Mutating a minibinder against a bacterial response regulator

The target is a response regulator transcription factor from Pseudomonadota, possibly a single domain of it: MAGPILHIAIVDDDASVRRALARLLVAFDIEAKTFATGAEFLESLSHGPPDCLMLDVHMPGMTGLEVQLSLAESGIHLPVIIITAHDEPKAIGQTLKAGAMACLSKPLDEMVLLETIHSAFGRGPRPPSQVRG

The starting design is an 89-residue minibinder: MSLEELIRIMRENGASVIVNRFPGAVLLVVSFEGKPDWNFEVFLAEEVVFANVTPGGRTRTLDYDPEDLERALESIAREFKKLVEAVNQ

Backbone model:
Amino acid sequence: MAGPILHIAIVDDDASVRRALARLLVAFDIEAKTFATGAEFLESLSHGPPDCLMLDVHMPGMTGLEVQLSLAESGIHLPVIIITAHDEPKAIGQTLKAGAMACLSKPLDEMVLLETIHSAFGRGPRPPSQVRG
Amino acid sequence: MSLEELIRIMRENGASVIVNRFPGAVLLVVSFEGKPDWNFEVFLAEEVVFANVTPGGRTRTLDYDPEDLERALESIAREFKKLVEAVNQ
């Protein structure tokens, strides 16, 4: 029994990352919306929150942690998956303690991303049939 | 106890374990098939070791001493086993 289509927001200052992630999610029937900054994402919430946020930690201006804190201040509780390339362990730890459900390193592994979404929702995208192992 | 031994214990007890390695840190994302409100996260770094335990929807953070990693991992394994017992009830 599939629920409604998942809507995932992607916040990352790198346009090539935004495009790659959006294509990946759409290939698995997940609706993706991308934002170049945390501020743009936060402004978008007036139109309703997504089901999940994929959030870069290290961005100019507003950091990923600052986005997380702003969500908490606004009383918005949504699953956050942190994506990172170069962040230090303390920063990663802070996002996890702030409530992020997972942290994934760039470049993202397709199977790890799908497994992470599946574990979070129990009804994640229907991945292609595969023989594991 | 080693990290590899902890991961083995988790998988032997029916958990899915995603291992994410970063420069200077390791994150274990631990879940149970079909039970999204039941999860366990372990974060290991040189100066920070903690677990996030979510037994049916509300997360508790448990901090451990990074200078005694073997003992920290033993304590984490004990908390994981408590979660396994709870999730199977």

The binder lays its β-strands across a site made of target helices, a strand and nearby loops. Binder Phe22, Leu27, Val29, Phe43 and Phe50 cover a largely nonpolar patch that includes target Pro89, Ile92, Gly93, Leu96, Ala102 and Cys103. Binder Asn20 and Asn52 hydrogen-bond to the target backbone at Cys103 and Leu96, respectively, and binder Asp63 forms a salt bridge with target Lys97.

All structures and binding effects described here are computed predictions, not measurements. Each mutant is built on the incumbent, the best design so far, and compared with it.

1. The first mutation is Glu33 to Asp, in a binder loop where the glutamate has no lasting contact with the target. Predicted affinity is essentially unchanged, and the starting design remains the incumbent. Aspartate does not engage the target either, so shortening the acidic side chain probably alters little at the interface.

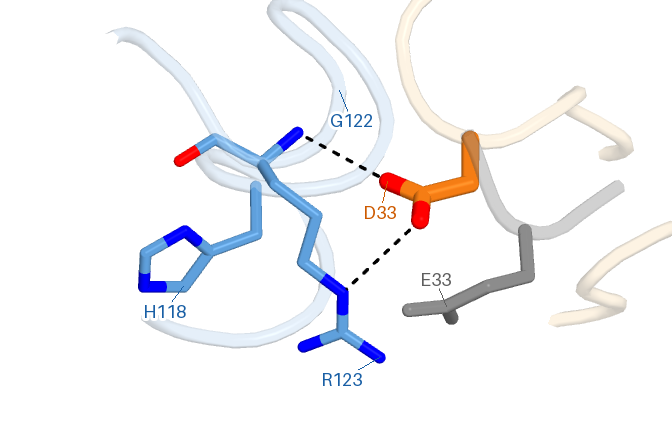
Glu33 to Asp, with the old side chain in gray, the new one in orange, and target His118, Gly122 and Arg123 in blue. In every panel, a dashed line is a polar contact in that particular model; the text counts only contacts that most of the models share.

2. The same unengaged loop residue changes again, Glu33 to Pro. The predicted effect is neutral, and the incumbent stays. Proline finds no stable partner, and a new contact between binder Phe22 and target Leu104 brings no evident benefit. The loop seems to tolerate a more restricted backbone here.

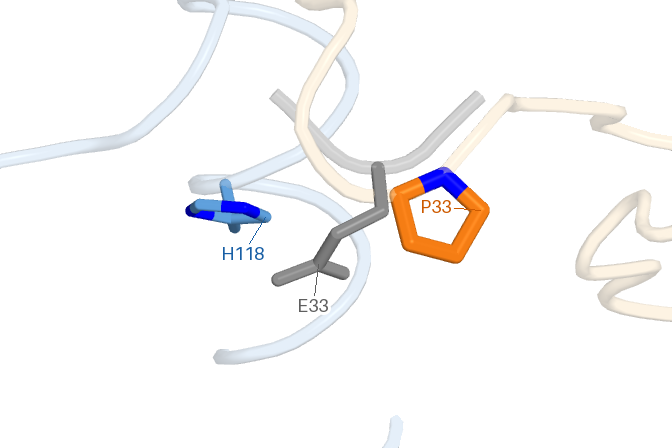
Glu33 to Pro, shown with target His118.

3. Glu33 to Phe puts an aromatic ring in place of that free acidic side chain. The result is a predicted gain, and this mutant becomes the incumbent. Phe33 rests against target His118 and Gly122, where a helix gives way to a loop, and binder Ser16 gains a hydrogen bond to target Ser119. The broad ring probably extends the interface over surface that glutamate, aspartate and proline leave unused.

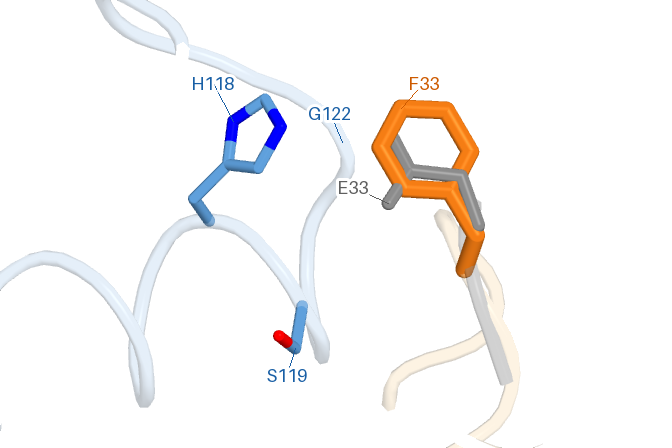
Glu33 to Phe, with the old binder laid onto the new pose, beside target His118, Ser119 and Gly122.

4. Phe50 to Ser alters the binder's fourth strand, where the ring lies against target Gly93, Leu96 and Lys97. Predicted affinity decreases sharply, so Phe50 stays. Serine makes no persistent contact, binder Asn52 trades its hydrogen bond to target Leu96 for simple packing, and binder Asp63 loses its salt bridge. A small polar side chain likely leaves this helix face uncovered and unsettles the neighboring interactions.

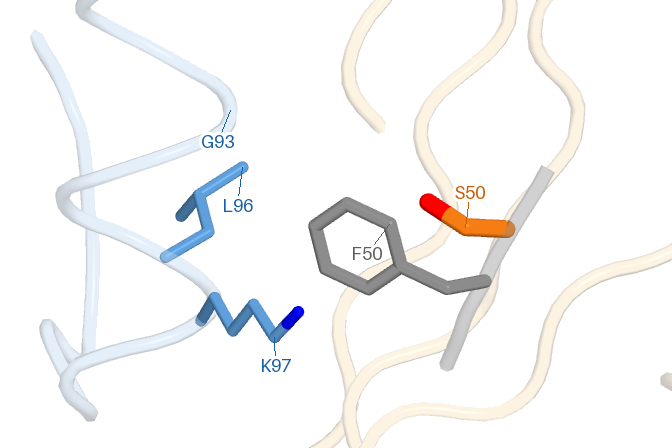
Phe50 to Ser, shown with target Gly93, Leu96 and Lys97.

5. Val29 to Leu lengthens a second-strand side chain that touches target Ala102. The mutation is expected to hurt badly and is dropped. Leucine still meets Ala102, and binder Ala45 picks up a contact with target Pro89, so the contacts do not explain the loss. Possibly the space suits only the smaller valine, whose β-branched shape also favors strands.

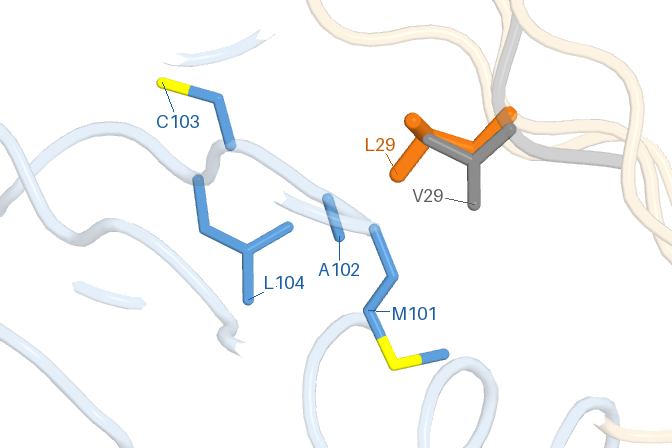
Val29 to Leu, shown with target Met101, Ala102, Cys103 and Leu104.

6. Phe50 to Trp enlarges the ring that covers target Gly93, Leu96 and Lys97. The predicted effect is strongly negative, and the incumbent stands. No reliable bound arrangement emerges, so the new contacts are unknown. The indole may simply be too bulky to fit against the helix.

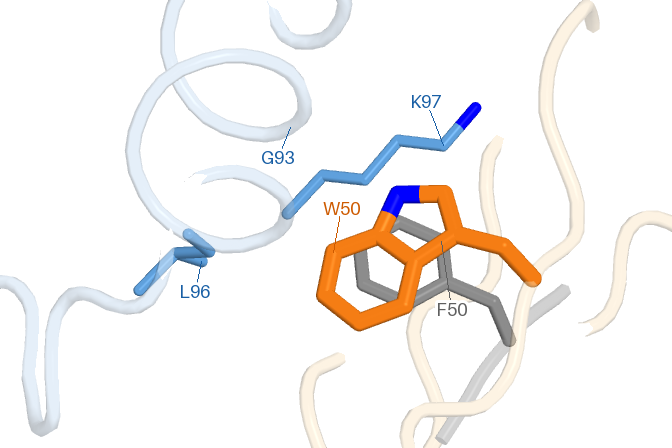
Phe50 to Trp, shown with target Gly93, Leu96 and Lys97.

7. Phe33 to Ile replaces the ring on target His118 and Gly122 with a branched aliphatic group. A large predicted loss follows, and Phe33 is retained. Isoleucine touches target Ser119 instead of the ring's two partners. Nonpolar character alone appears insufficient here, and the reach and flat face of phenylalanine probably matter.

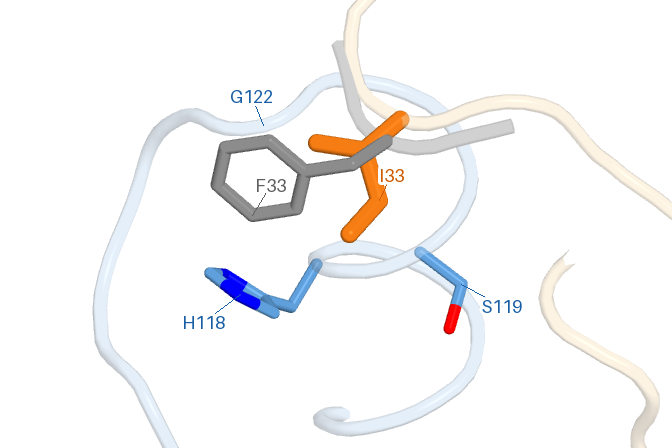
Phe33 to Ile, shown with target His118, Ser119 and Gly122.

8. Gly34 to Glu adds a side chain to a loop residue whose backbone hydrogen-bonds to that of target Ala120. Predicted affinity decreases, so glycine stays. The backbone bond moves to target Gly122, binder Phe33 leaves His118 and Gly122 for target Pro127, and binder Ser16 loses its bond to target Ser119. Glycine allows backbone angles that other residues disfavor, which may be what seats this loop.

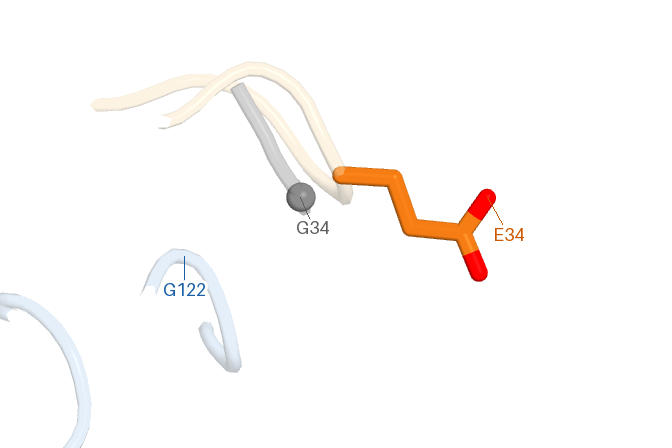
Gly34 to Glu, with the old binder laid onto the new pose, beside target Gly122.

9. Phe32 to His changes a second-strand residue that only grazes target Ser119 and Ala120. The predicted effect is negative, and the mutant is set aside. Histidine holds no contact with the target, and neighboring Phe33 comes off target His118 and Gly122. Phe32 may therefore act indirectly, by supporting the loop that follows it.

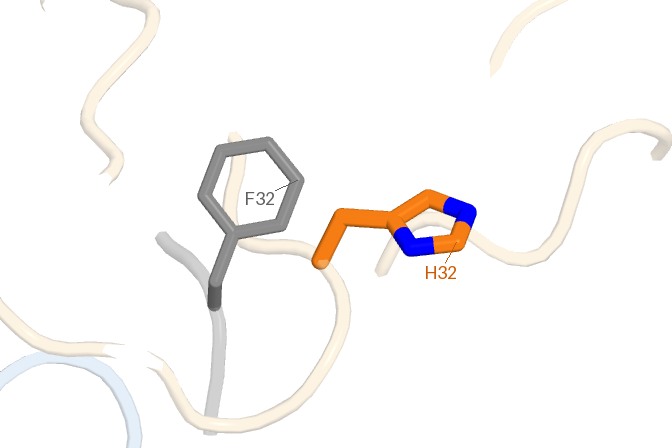
Phe32 to His, with no target residue near enough to be drawn.

10. Glu41 to Gln removes the charge from a third-strand residue lying against target Met101. This is expected to help, and Gln41 joins Phe33 in the incumbent. Glutamine keeps the packing and adds a hydrogen bond to the Met101 backbone. A likely reason is that its amide can donate to a backbone carbonyl, as a carboxylate cannot, and costs less to bury.

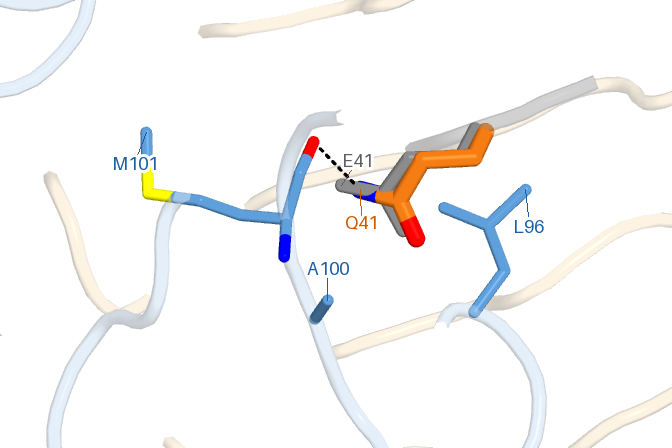
Glu41 to Gln, shown with target Leu96, Ala100 and Met101.

11. Phe50 to Leu swaps the ring on target Gly93, Leu96 and Lys97 for a smaller nonpolar side chain. Predicted affinity increases, and Leu50 is carried forward. Leucine keeps Leu96 and Lys97 but gives up Gly93, while binder Asn39 and Ala45 gain contacts with target Met101 and Pro89, respectively. Given the serine and tryptophan results, a medium-sized hydrophobic residue seems to cover the helix while letting the sheet settle closer.

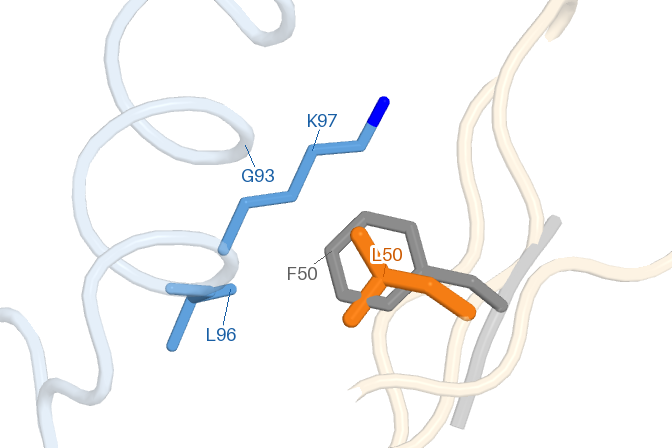
Phe50 to Leu, shown with target Gly93, Leu96 and Lys97.

12. Asn20 to Trp replaces the first-strand amide that hydrogen-bonds to the backbone of target Cys103. The predicted loss is large, and Asn20 remains. Tryptophan reaches target Leu104 and Val112, but the hydrogen bond is gone and binder Leu50 slips off target Leu96. The added bulk may shift the sheet, and the new packing apparently cannot make up for what is lost.

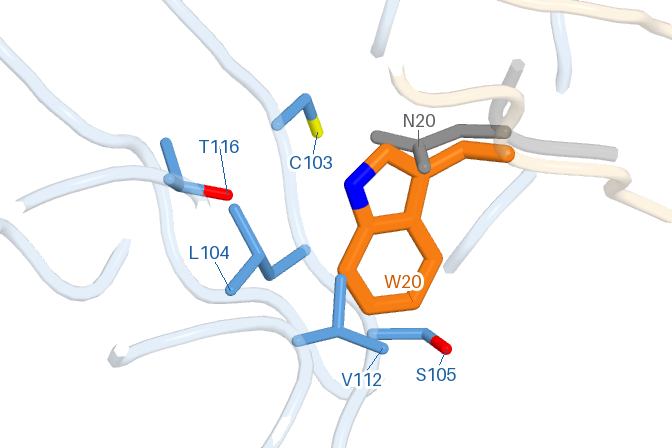
Asn20 to Trp, shown with target Cys103, Leu104, Ser105, Val112 and Thr116.

13. Arg58 to Ile changes a binder loop residue that leans on target His77. The prediction shows no real difference, so the incumbent keeps arginine. Isoleucine touches the same histidine, suggesting that this contact does not depend on charge.

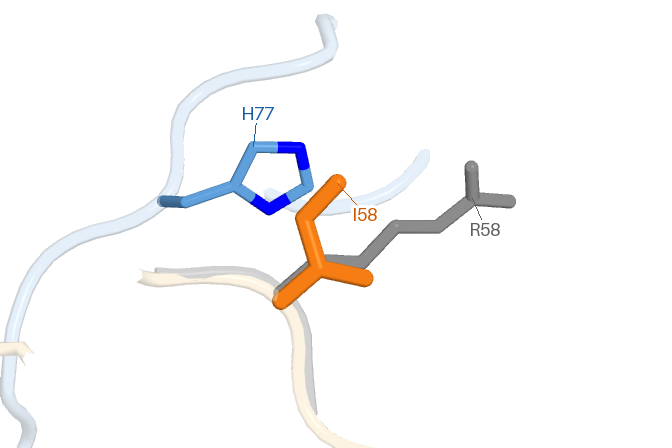
Arg58 to Ile, shown with target His77.

14. Ser31 to Pro falls in the second strand, where serine sits against target Ser119 and Ala120. Predicted affinity decreases steeply, and the mutation is discarded. Proline keeps both contacts, but binder Ser16, Asn39 and Leu50 lose their interactions with target Ser119, Met101 and Leu96, respectively. Proline lacks a backbone NH and fits poorly in strands, so it probably distorts the sheet well beyond its own position.

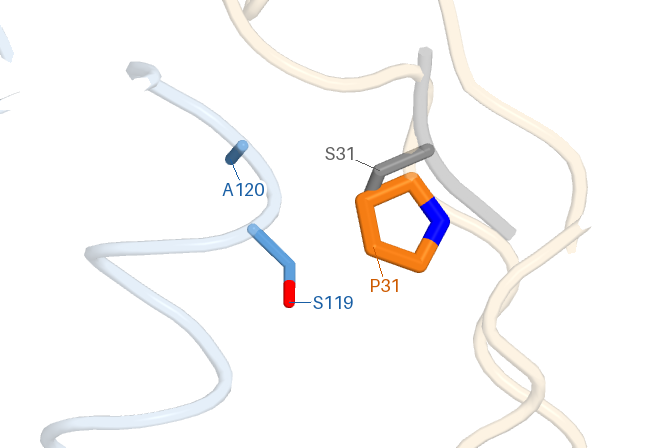
Ser31 to Pro, shown with target Ser119 and Ala120.

15. Arg58 to Lys puts a different positive side chain in the place that touches target His77. The predicted effect is negligible, and the incumbent is unchanged. Lysine makes the same contact as arginine and isoleucine, so this position appears permissive.

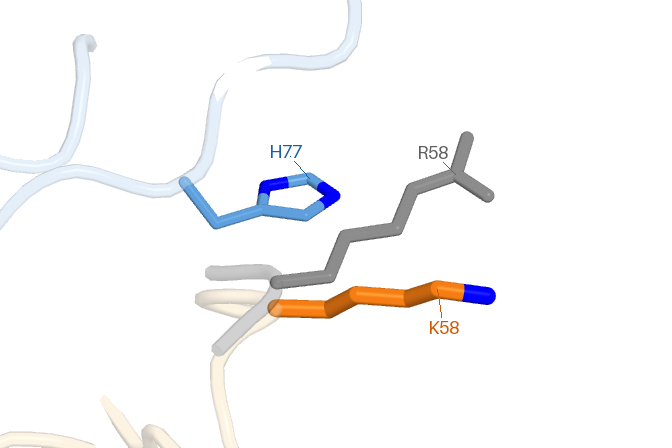
Arg58 to Lys, shown with target His77.

16. Asp63 to Glu lengthens the fifth-strand acid that pairs with target Lys97. It is expected neither to help nor to hurt, and Asp63 stays. The salt bridge persists, presumably because the flexible lysine accommodates either length.

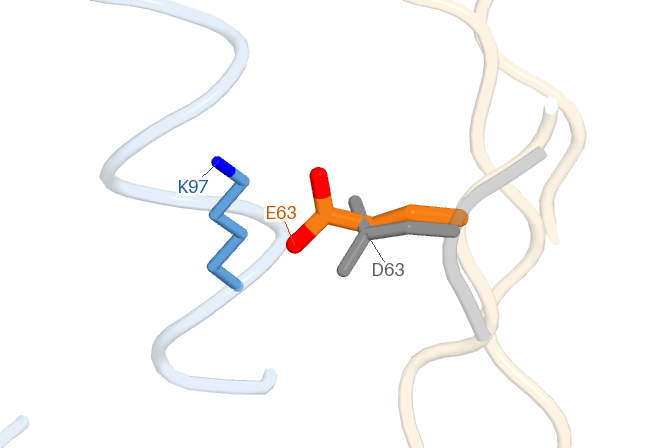
Asp63 to Glu, shown with target Lys97.

The best design carries Glu33 to Phe, Glu41 to Gln and Phe50 to Leu. It shows a large predicted gain over the start, and its interface is modelled with confidence.

Its sequence is: MSLEELIRIMRENGASVIVNRFPGAVLLVVSFFGKPDWNFQVFLAEEVVLANVTPGGRTRTLDYDPEDLERALESIAREFKKLVEAVNQ

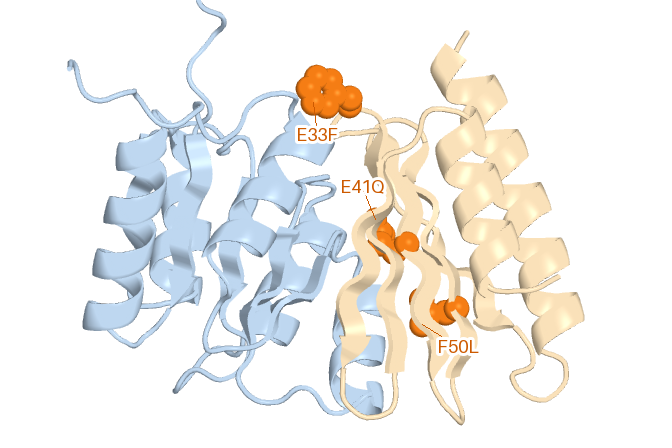
The whole final complex, with the target in pale blue, the binder in pale orange and the side chains that differ from the start as orange spheres.

For this target, the predictions favor an intact sheet with closely sized nonpolar side chains. Binder Phe22, Leu27 and Phe43 cover the patch around target Ile92, Leu96 and Cys103, although no mutant tests them. Binder position 50 does best with leucine, less well with phenylalanine and poorly with serine or tryptophan, while position 29 prefers valine to leucine. At position 33, phenylalanine is favored against target His118 and Gly122, apparently supported by binder Phe32 and Gly34.

Where the target offers backbone groups, the predictions favor neutral amides: binder Asn20 for Cys103 and Gln41 for Met101, with the untested Asn52 similarly placed at Leu96. Binder position 58 accepts arginine, lysine or isoleucine, and position 63 accepts either acid opposite target Lys97. The changes to avoid, by these predictions, are extra bulk at binder positions 20, 29 and 50, a small polar residue at 50, proline at 31, isoleucine at 33, and neighboring mutations that pull Phe33 from its place.